Side-chain changes in a nanobody modelled against a NifX family protein

The target was a predicted Fe-Mo cluster-binding protein of the NifX family from Bacillota, or possibly one domain of it.

Target sequence: MKVAIAVDEGSVAQHFGKCQEYAIFDVLEGRIANLKYVANPGHKPGFLPPYLKGLNVDCIIAGGMGQKALTLFAENNITPILGVSGQVNQVIDDFVQGKIESGVSLCTHPDGQHDGCDGHC

Starting nanobody, numbered sequentially along the chain: EVQLVESGGGLVQPGGSLRLSCAASGYTLSTNNTGWYRQAPGKGREFVAAIFANGLTVYADSVKGRFTISRDNSKNTVYLQMNSLRAEDTAVYYCAALDRRRLRFGYWGQGTQVTVSS

The two are predicted to dock like this:
Amino acid sequence: MKVAIAVDEGSVAQHFGKCQEYAIFDVLEGRIANLKYVANPGHKPGFLPPYLKGLNVDCIIAGGMGQKALTLFAENNITPILGVSGQVNQVIDDFVQGKIESGVSLCTHPDGQHDGCDGHC
Amino acid sequence: EVQLVESGGGLVQPGGSLRLSCAASGYTLSTNNTGWYRQAPGKGREFVAAIFANGLTVYADSVKGRFTISRDNSKNTVYLQMNSLRAEDTAVYYCAALDRRRLRFGYWGQGTQVTVSS
Repeated sequence: MKVAIAVDEGSVAQHFGKCQEYAIFDVLEGRIANLKYVANPGHKPGFLPPYLKGLNVDCIIAGGMGQKALTLFAENNITPILGVSGQVNQVIDDFVQGKIESGVSLCTHPDGQHDGCDGHC
Repeated sequence: EVQLVESGGGLVQPGGSLRLSCAASGYTLSTNNTGWYRQAPGKGREFVAAIFANGLTVYADSVKGRFTISRDNSKNTVYLQMNSLRAEDTAVYYCAALDRRRLRFGYWGQGTQVTVSS
């Protein structure tokens, strides 16, 4: 299983697509492997979910994302885990220990018509 | 053992309606993500709609406004109400549920055929 965490300055980013980078790692038999950081390639409408699928990502962890992004992740069979905050290393440990359960929060942009939290959450 | 059983498919004229059901056993739908996918002959599976554990729903653009996904937790069943059906909606419709160990849709039903034809 391959997991991506949206990261800003060592912490989980509030929006999956407005982060500086992704921490990408494998989970094998309750242990992490191959942790690396990949720069965010830039945020275009609809780009990031297929991009992460191309990296073989199964799961994306972030503070939030909008409804369009949720649809695109569903189309790419990538499971979002949202409402997550804190230091990335702690989040990785909590995830591997099964302390982070699936949950979905909608990060709604004030205008309500954009792809979710475009950096203002 | 997880089993998903779709029902409600059939032959319908353009503009008609069908309601699909997905009943689960060995799996609790109310605390997990569930979705509908479809596959026309010779094509890959295409996303249709999903309902998340918290009740949020999302739809593919091609069905938005015509299809409605819903869940009845007391029956452990997810529904897809399909209105204003078109010929391009002809496909086998699959119910899918989250495999929590793999964190992706990993449980699939056998599918139910929907045919929209004059």

All structures and changes in binding described here were computed, and none was measured at the bench.

The first mutant combined F52M, T57Y and F105W in the nanobody and was expected to reduce affinity. In the starting design, F52 of CDR2 lay against target L70 and V104, while the backbones of T57 and of F105, in CDR3, were hydrogen-bonded to target Q67 and N77 respectively. The mutant could not be placed reliably on the target, so no single change could be blamed. The starting design remained the running best.

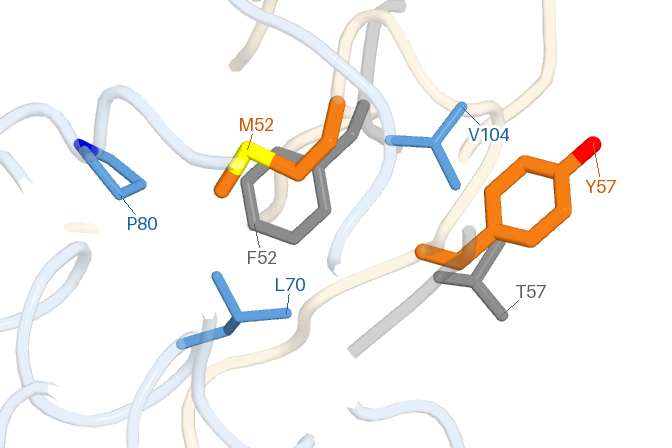
F52M and T57Y near target L70, P80 and V104, with old side chains in gray, new ones in orange and target residues in blue. Throughout, dashed lines are the polar contacts of just the one model drawn; the text goes by what most predictions agree on, which may be fewer bonds.

Making R100T, L103I and F105Y together in CDR3 was predicted to be damaging. R100 had formed a salt bridge with target E101, and L103 had rested on the hydrophobic target residues M1, C59 and F95. Threonine cannot supply that charge, and isoleucine branches closer to the backbone than leucine. Either might have mattered, but the modelled complex was too uncertain to tell.

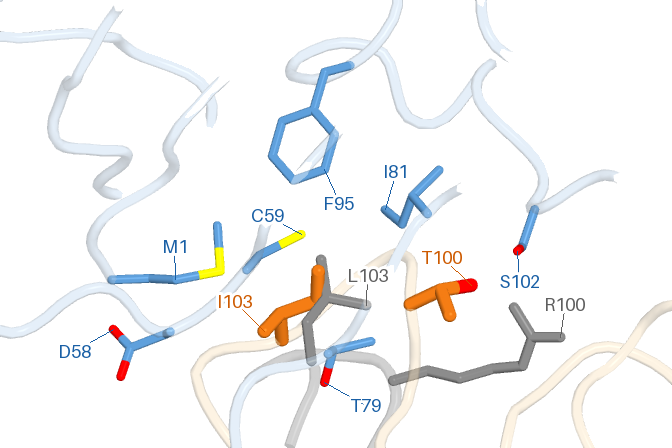
L103I and R100T, shown with target M1, C59, T79 and F95.

F52N, L103M and F105Y were jointly expected to hurt binding. Asparagine put a small polar group where a ring had covered target L70 and V104, and methionine made position 103 more flexible. These were plausible costs, although no dependable binding mode emerged to test them against.

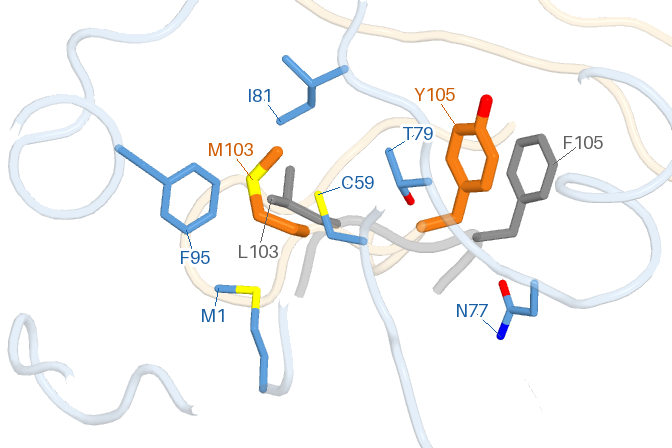
L103M and F105Y beside target C59, N77, T79 and F95.

The single change L98F was predicted to reduce affinity. This CDR3 leucine had sat against target T79, on a strand, and with phenylalanine the nanobody's position became uncertain. Both residues are hydrophobic, so the shape of the larger, rigid ring may have been the difficulty.

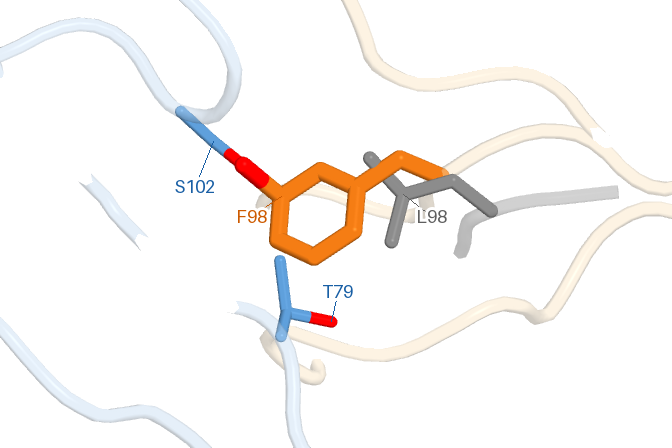
L98F next to target T79 and S102.

A mutant carrying F52I, R101T and L103Q was expected to hurt. R101 had only grazed target M1, whereas the other two changes removed the ring from target L70 and brought a polar amide to the hydrophobic patch around target F95. No trustworthy complex was obtained, and their effects could not be separated.

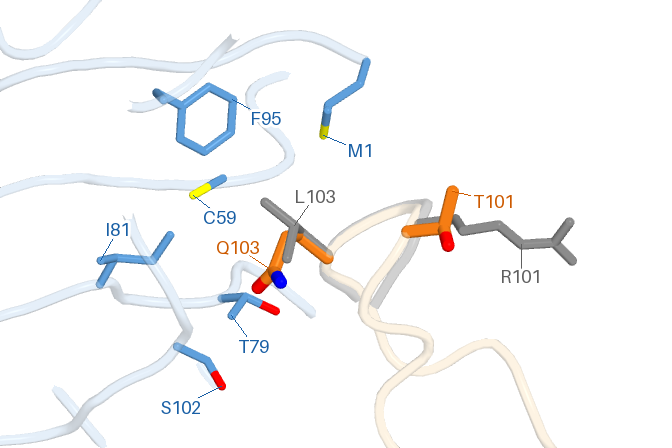
L103Q and R101T laid onto the earlier design's pose, near target M1, C59 and F95.

The combination of N33Y, L98G and R102K was predicted to be damaging. N33, in CDR1, had made slight contact with target T79, as had R102 with target M1 and D58. Glycine removed the side chain that had packed against target T79, a possible cost, but the model settled on no clear arrangement. The starting design was still the running best.

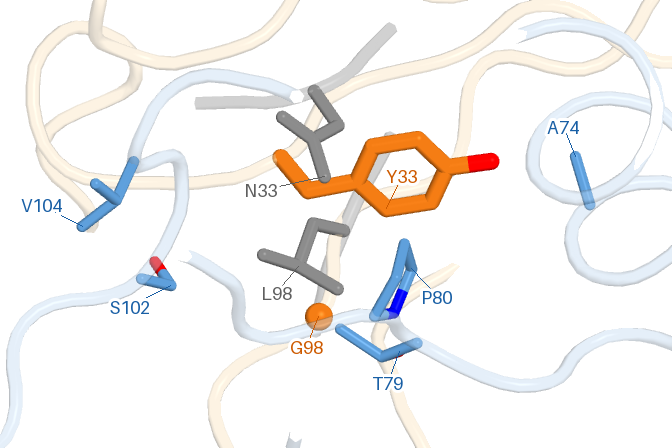
N33Y and L98G around target T79, P80 and S102.

R102Y, L103W and R104K, all in CDR3, were together expected to enhance affinity. W103 kept the leucine's backbone hydrogen bond to target T79 and its contacts with target M1, C59 and F95, and extended the packing to target T79 and I81. K104 preserved the salt bridge to target D58, and Y102 merely brushed target M1. Elsewhere, F47 left target T71 and F105 lost its bond to target N77. Fuller coverage of the hydrophobic patch by the indole was a likely explanation, though it was not tested alone. This mutant became the running best.

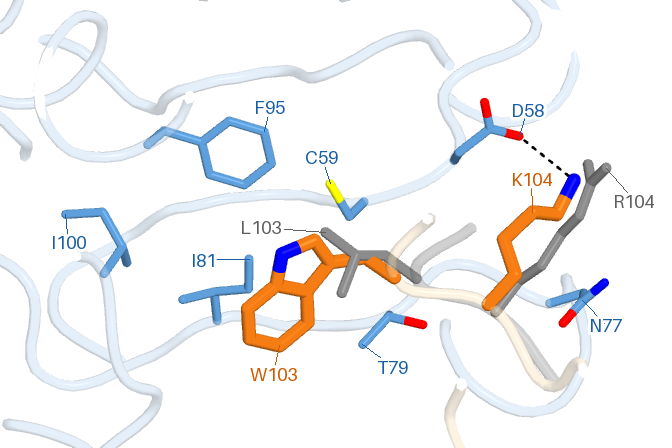
L103W and R104K with target D58, C59, T79, I81 and F95.

Adding N33R, T57L and Y59F was predicted to be highly advantageous. Where asparagine had hardly reached target T79, the longer arginine made hydrogen bonds to the backbone of target P80 and to target S102. In CDR2, L57 retained the backbone bond to target Q67, and F59 made one to target T71, which tyrosine had only skimmed. W103 gained contact with target S102, while F52 loosened from target L70 and P80 and N54 lost a bond to target G103. The new hydrogen bonds may have outweighed these losses. All three changes were carried into the running best.

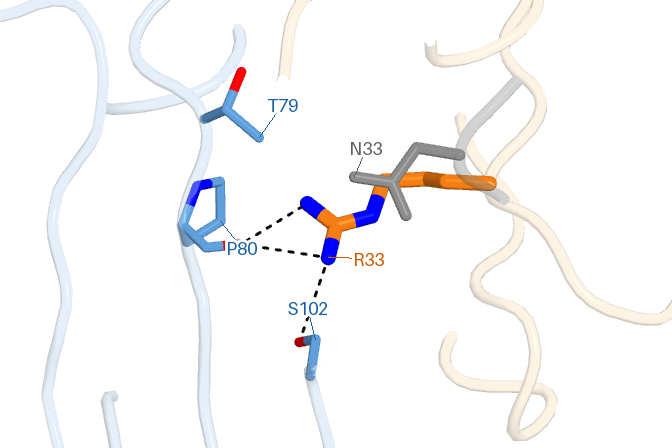
N33R with target T79, P80 and S102.

F52L was expected to reduce affinity sharply. The phenylalanine by then touched target L70, P80 and L82 only lightly, and leucine held no lasting contact at all. Hydrophobic character alone was apparently insufficient where the side chain could not reach the target.

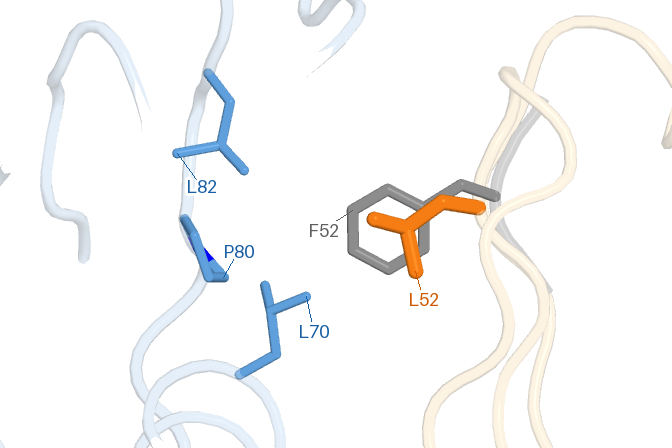
F52L opposite target L70, P80 and L82.

At the same position, F52W was expected to help. Tryptophan turned the light touches on target L70, P80 and L82 into close packing, and framework residue D61 gained a backbone hydrogen bond to target E75. Taken with the leucine result, this suggested a hydrophobic gap that a larger ring filled better. The mutant became the running best.

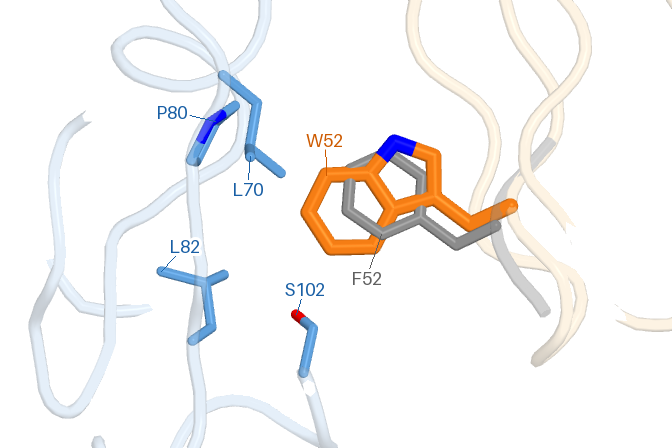
F52W with target L70, P80, L82 and S102.

Y102L was predicted to be tolerated, with no clear gain or loss. Tyrosine and leucine each just grazed target M1, consistent with a position at the rim of the interface. The running best kept Y102.

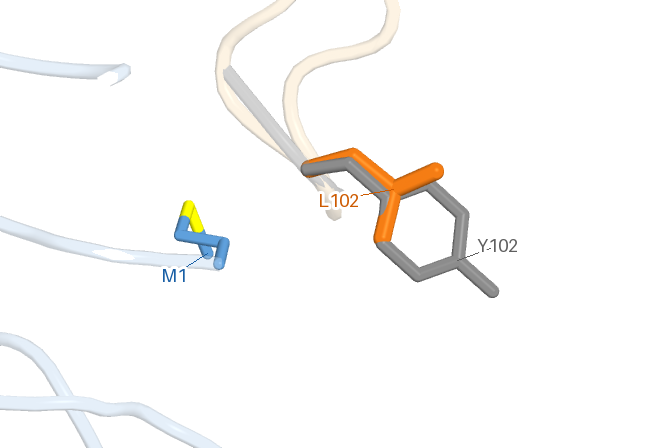
Y102L beside target M1.

R33Q was expected to hurt considerably. Glutamine lost the hydrogen bonds to target P80 and S102, leaving faint contact with target T79 and P80, and the packing of W103 shifted from target T79 to C59. Glutamine can donate hydrogen bonds, so the result pointed to the reach and geometry of arginine's guanidinium group. It also supported a role for R33 in the earlier gain.

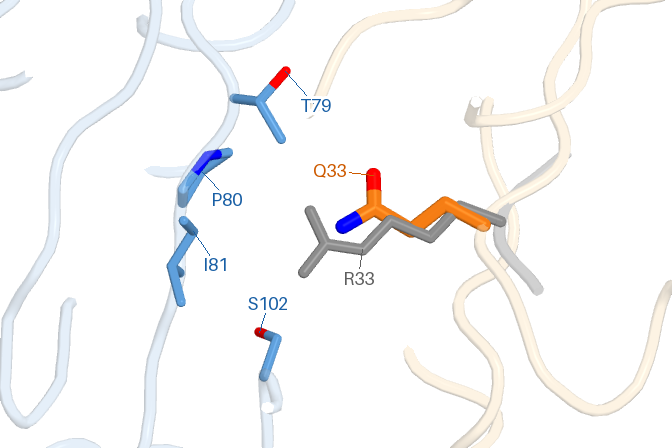
R33Q near target T79, P80 and S102.

The CDR2 change L56Y was expected to leave affinity essentially unchanged. Leucine had packed against target L70, whereas tyrosine made a hydrogen bond to the backbone of target S105. One interaction seemed to compensate for the other, and L56 was retained.

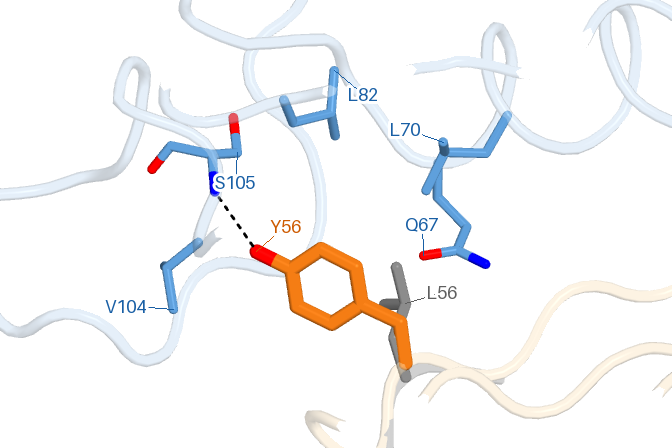
L56Y with target L70, V104 and S105.

R33M, W52I and R100K together were predicted to be severely damaging. M33 rested on target T79 without arginine's hydrogen bonds, and I52 held target L70 but not P80 or L82. K100 kept the salt bridge to target E101 but lost a bond to the backbone of target I100. W103 again moved from target T79 toward C59, and new packing by A53 and N54 on target S102 and V104 evidently did not compensate. The losses at 33 and 52 echoed the single changes there, but their shares were unknown.

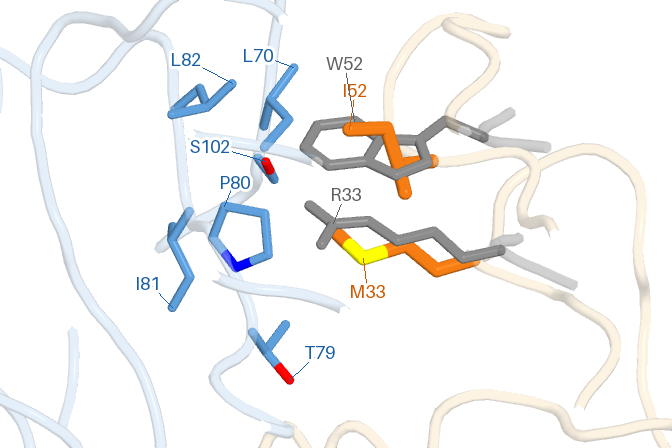
R33M and W52I among target L70, T79, P80, L82 and S102.

A large reduction in affinity was expected from R33L, V58I and R100P. Leucine and proline cannot reproduce the arginines' bonds to target P80, S102, I100 and E101, and proline also constrains the loop. V58I enlarged a CDR2 side chain that lay on target L70. Without a reliable complex, these remained only candidate causes.

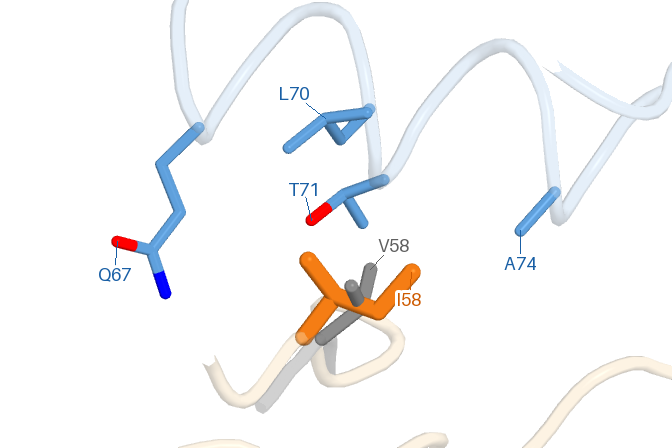
V58I near target Q67, L70, T71 and A74.

K104Y was expected to hurt greatly. In the running best the lysine made only marginal contact with target T79, and tyrosine did the same, so the contacts did not explain the result. The positive charge may have mattered, since arginine and lysine here had both paired with target D58 in earlier designs.

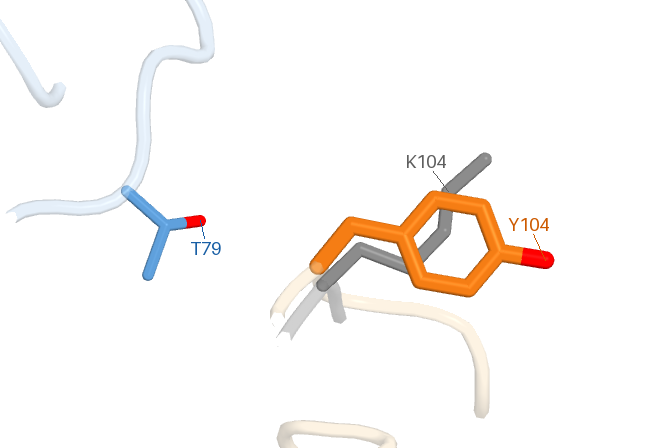
K104Y beside target T79.

Combining W52Y, V58I and W103V was predicted to be very damaging. It shrank both tryptophans, one that had covered target L70, P80 and L82 and another that had covered target T79, I81, F95 and S102. Lost packing was a reasonable guess, but the binding mode was unresolved and no change was isolated.

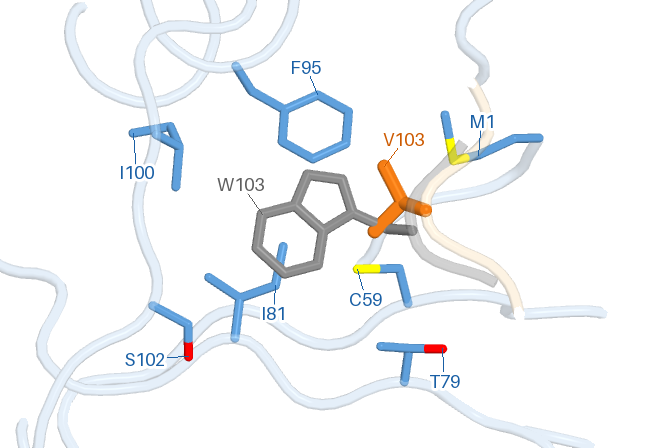
W103V laid onto the earlier design's pose, with target T79, I81, F95 and S102.

K104G was expected to reduce affinity substantially. The lysine's slight contact with target T79 could hardly account for this, and the mutant found no convincing placement. Glycine may have loosened CDR3, but what it shared with tyrosine was the loss of positive charge.

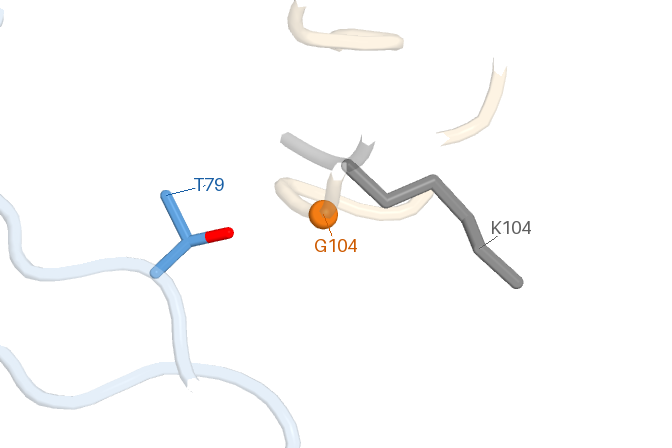
K104G next to target T79.

The best design overall was therefore the F52W mutant, which also carried N33R, T57L, Y59F, R102Y, L103W and R104K. Its interface was modelled with confidence, and it was predicted to bind far better than the starting nanobody.

Final sequence: EVQLVESGGGLVQPGGSLRLSCAASGYTLSTNRTGWYRQAPGKGREFVAAIWANGLLVFADSVKGRFTISRDNSKNTVYLQMNSLRAEDTAVYYCAALDRRYWKFGYWGQGTQVTVSS

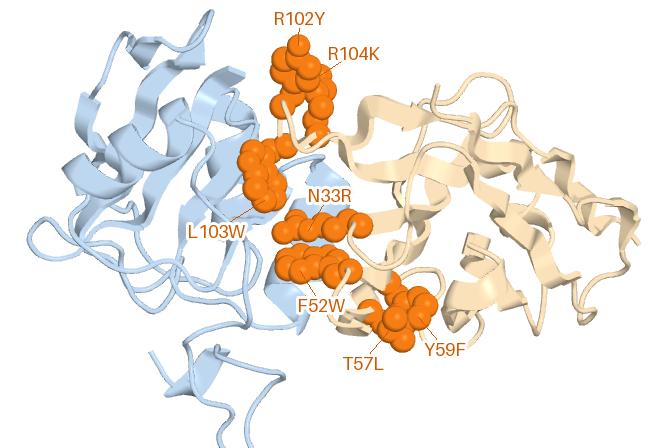
The whole final complex, with the target in pale blue, the nanobody in pale orange and side chains that differ from the start as orange spheres.

Against this target, the predictions favored large aromatic side chains on two hydrophobic patches, with nanobody W52 on target L70, P80 and L82, and W103 on target T79, I81 and F95. Support for W52 was direct, whereas W103 was only assessed alongside other changes. They also favored arginine at 33, reaching target P80 and S102, and a basic residue at 104, although its role was unclear. R100 paired with target E101, and backbone hydrogen bonds from nanobody positions 57, 59 and 61 ran along the helix bearing target Q67, T71 and E75. Positions 56 and 102 each tolerated an exchange between leucine and tyrosine. The changes to avoid, by these predictions, were smaller side chains at 52 and probably 103, loss of the arginine at 33, phenylalanine at 98, and tyrosine or glycine at 104.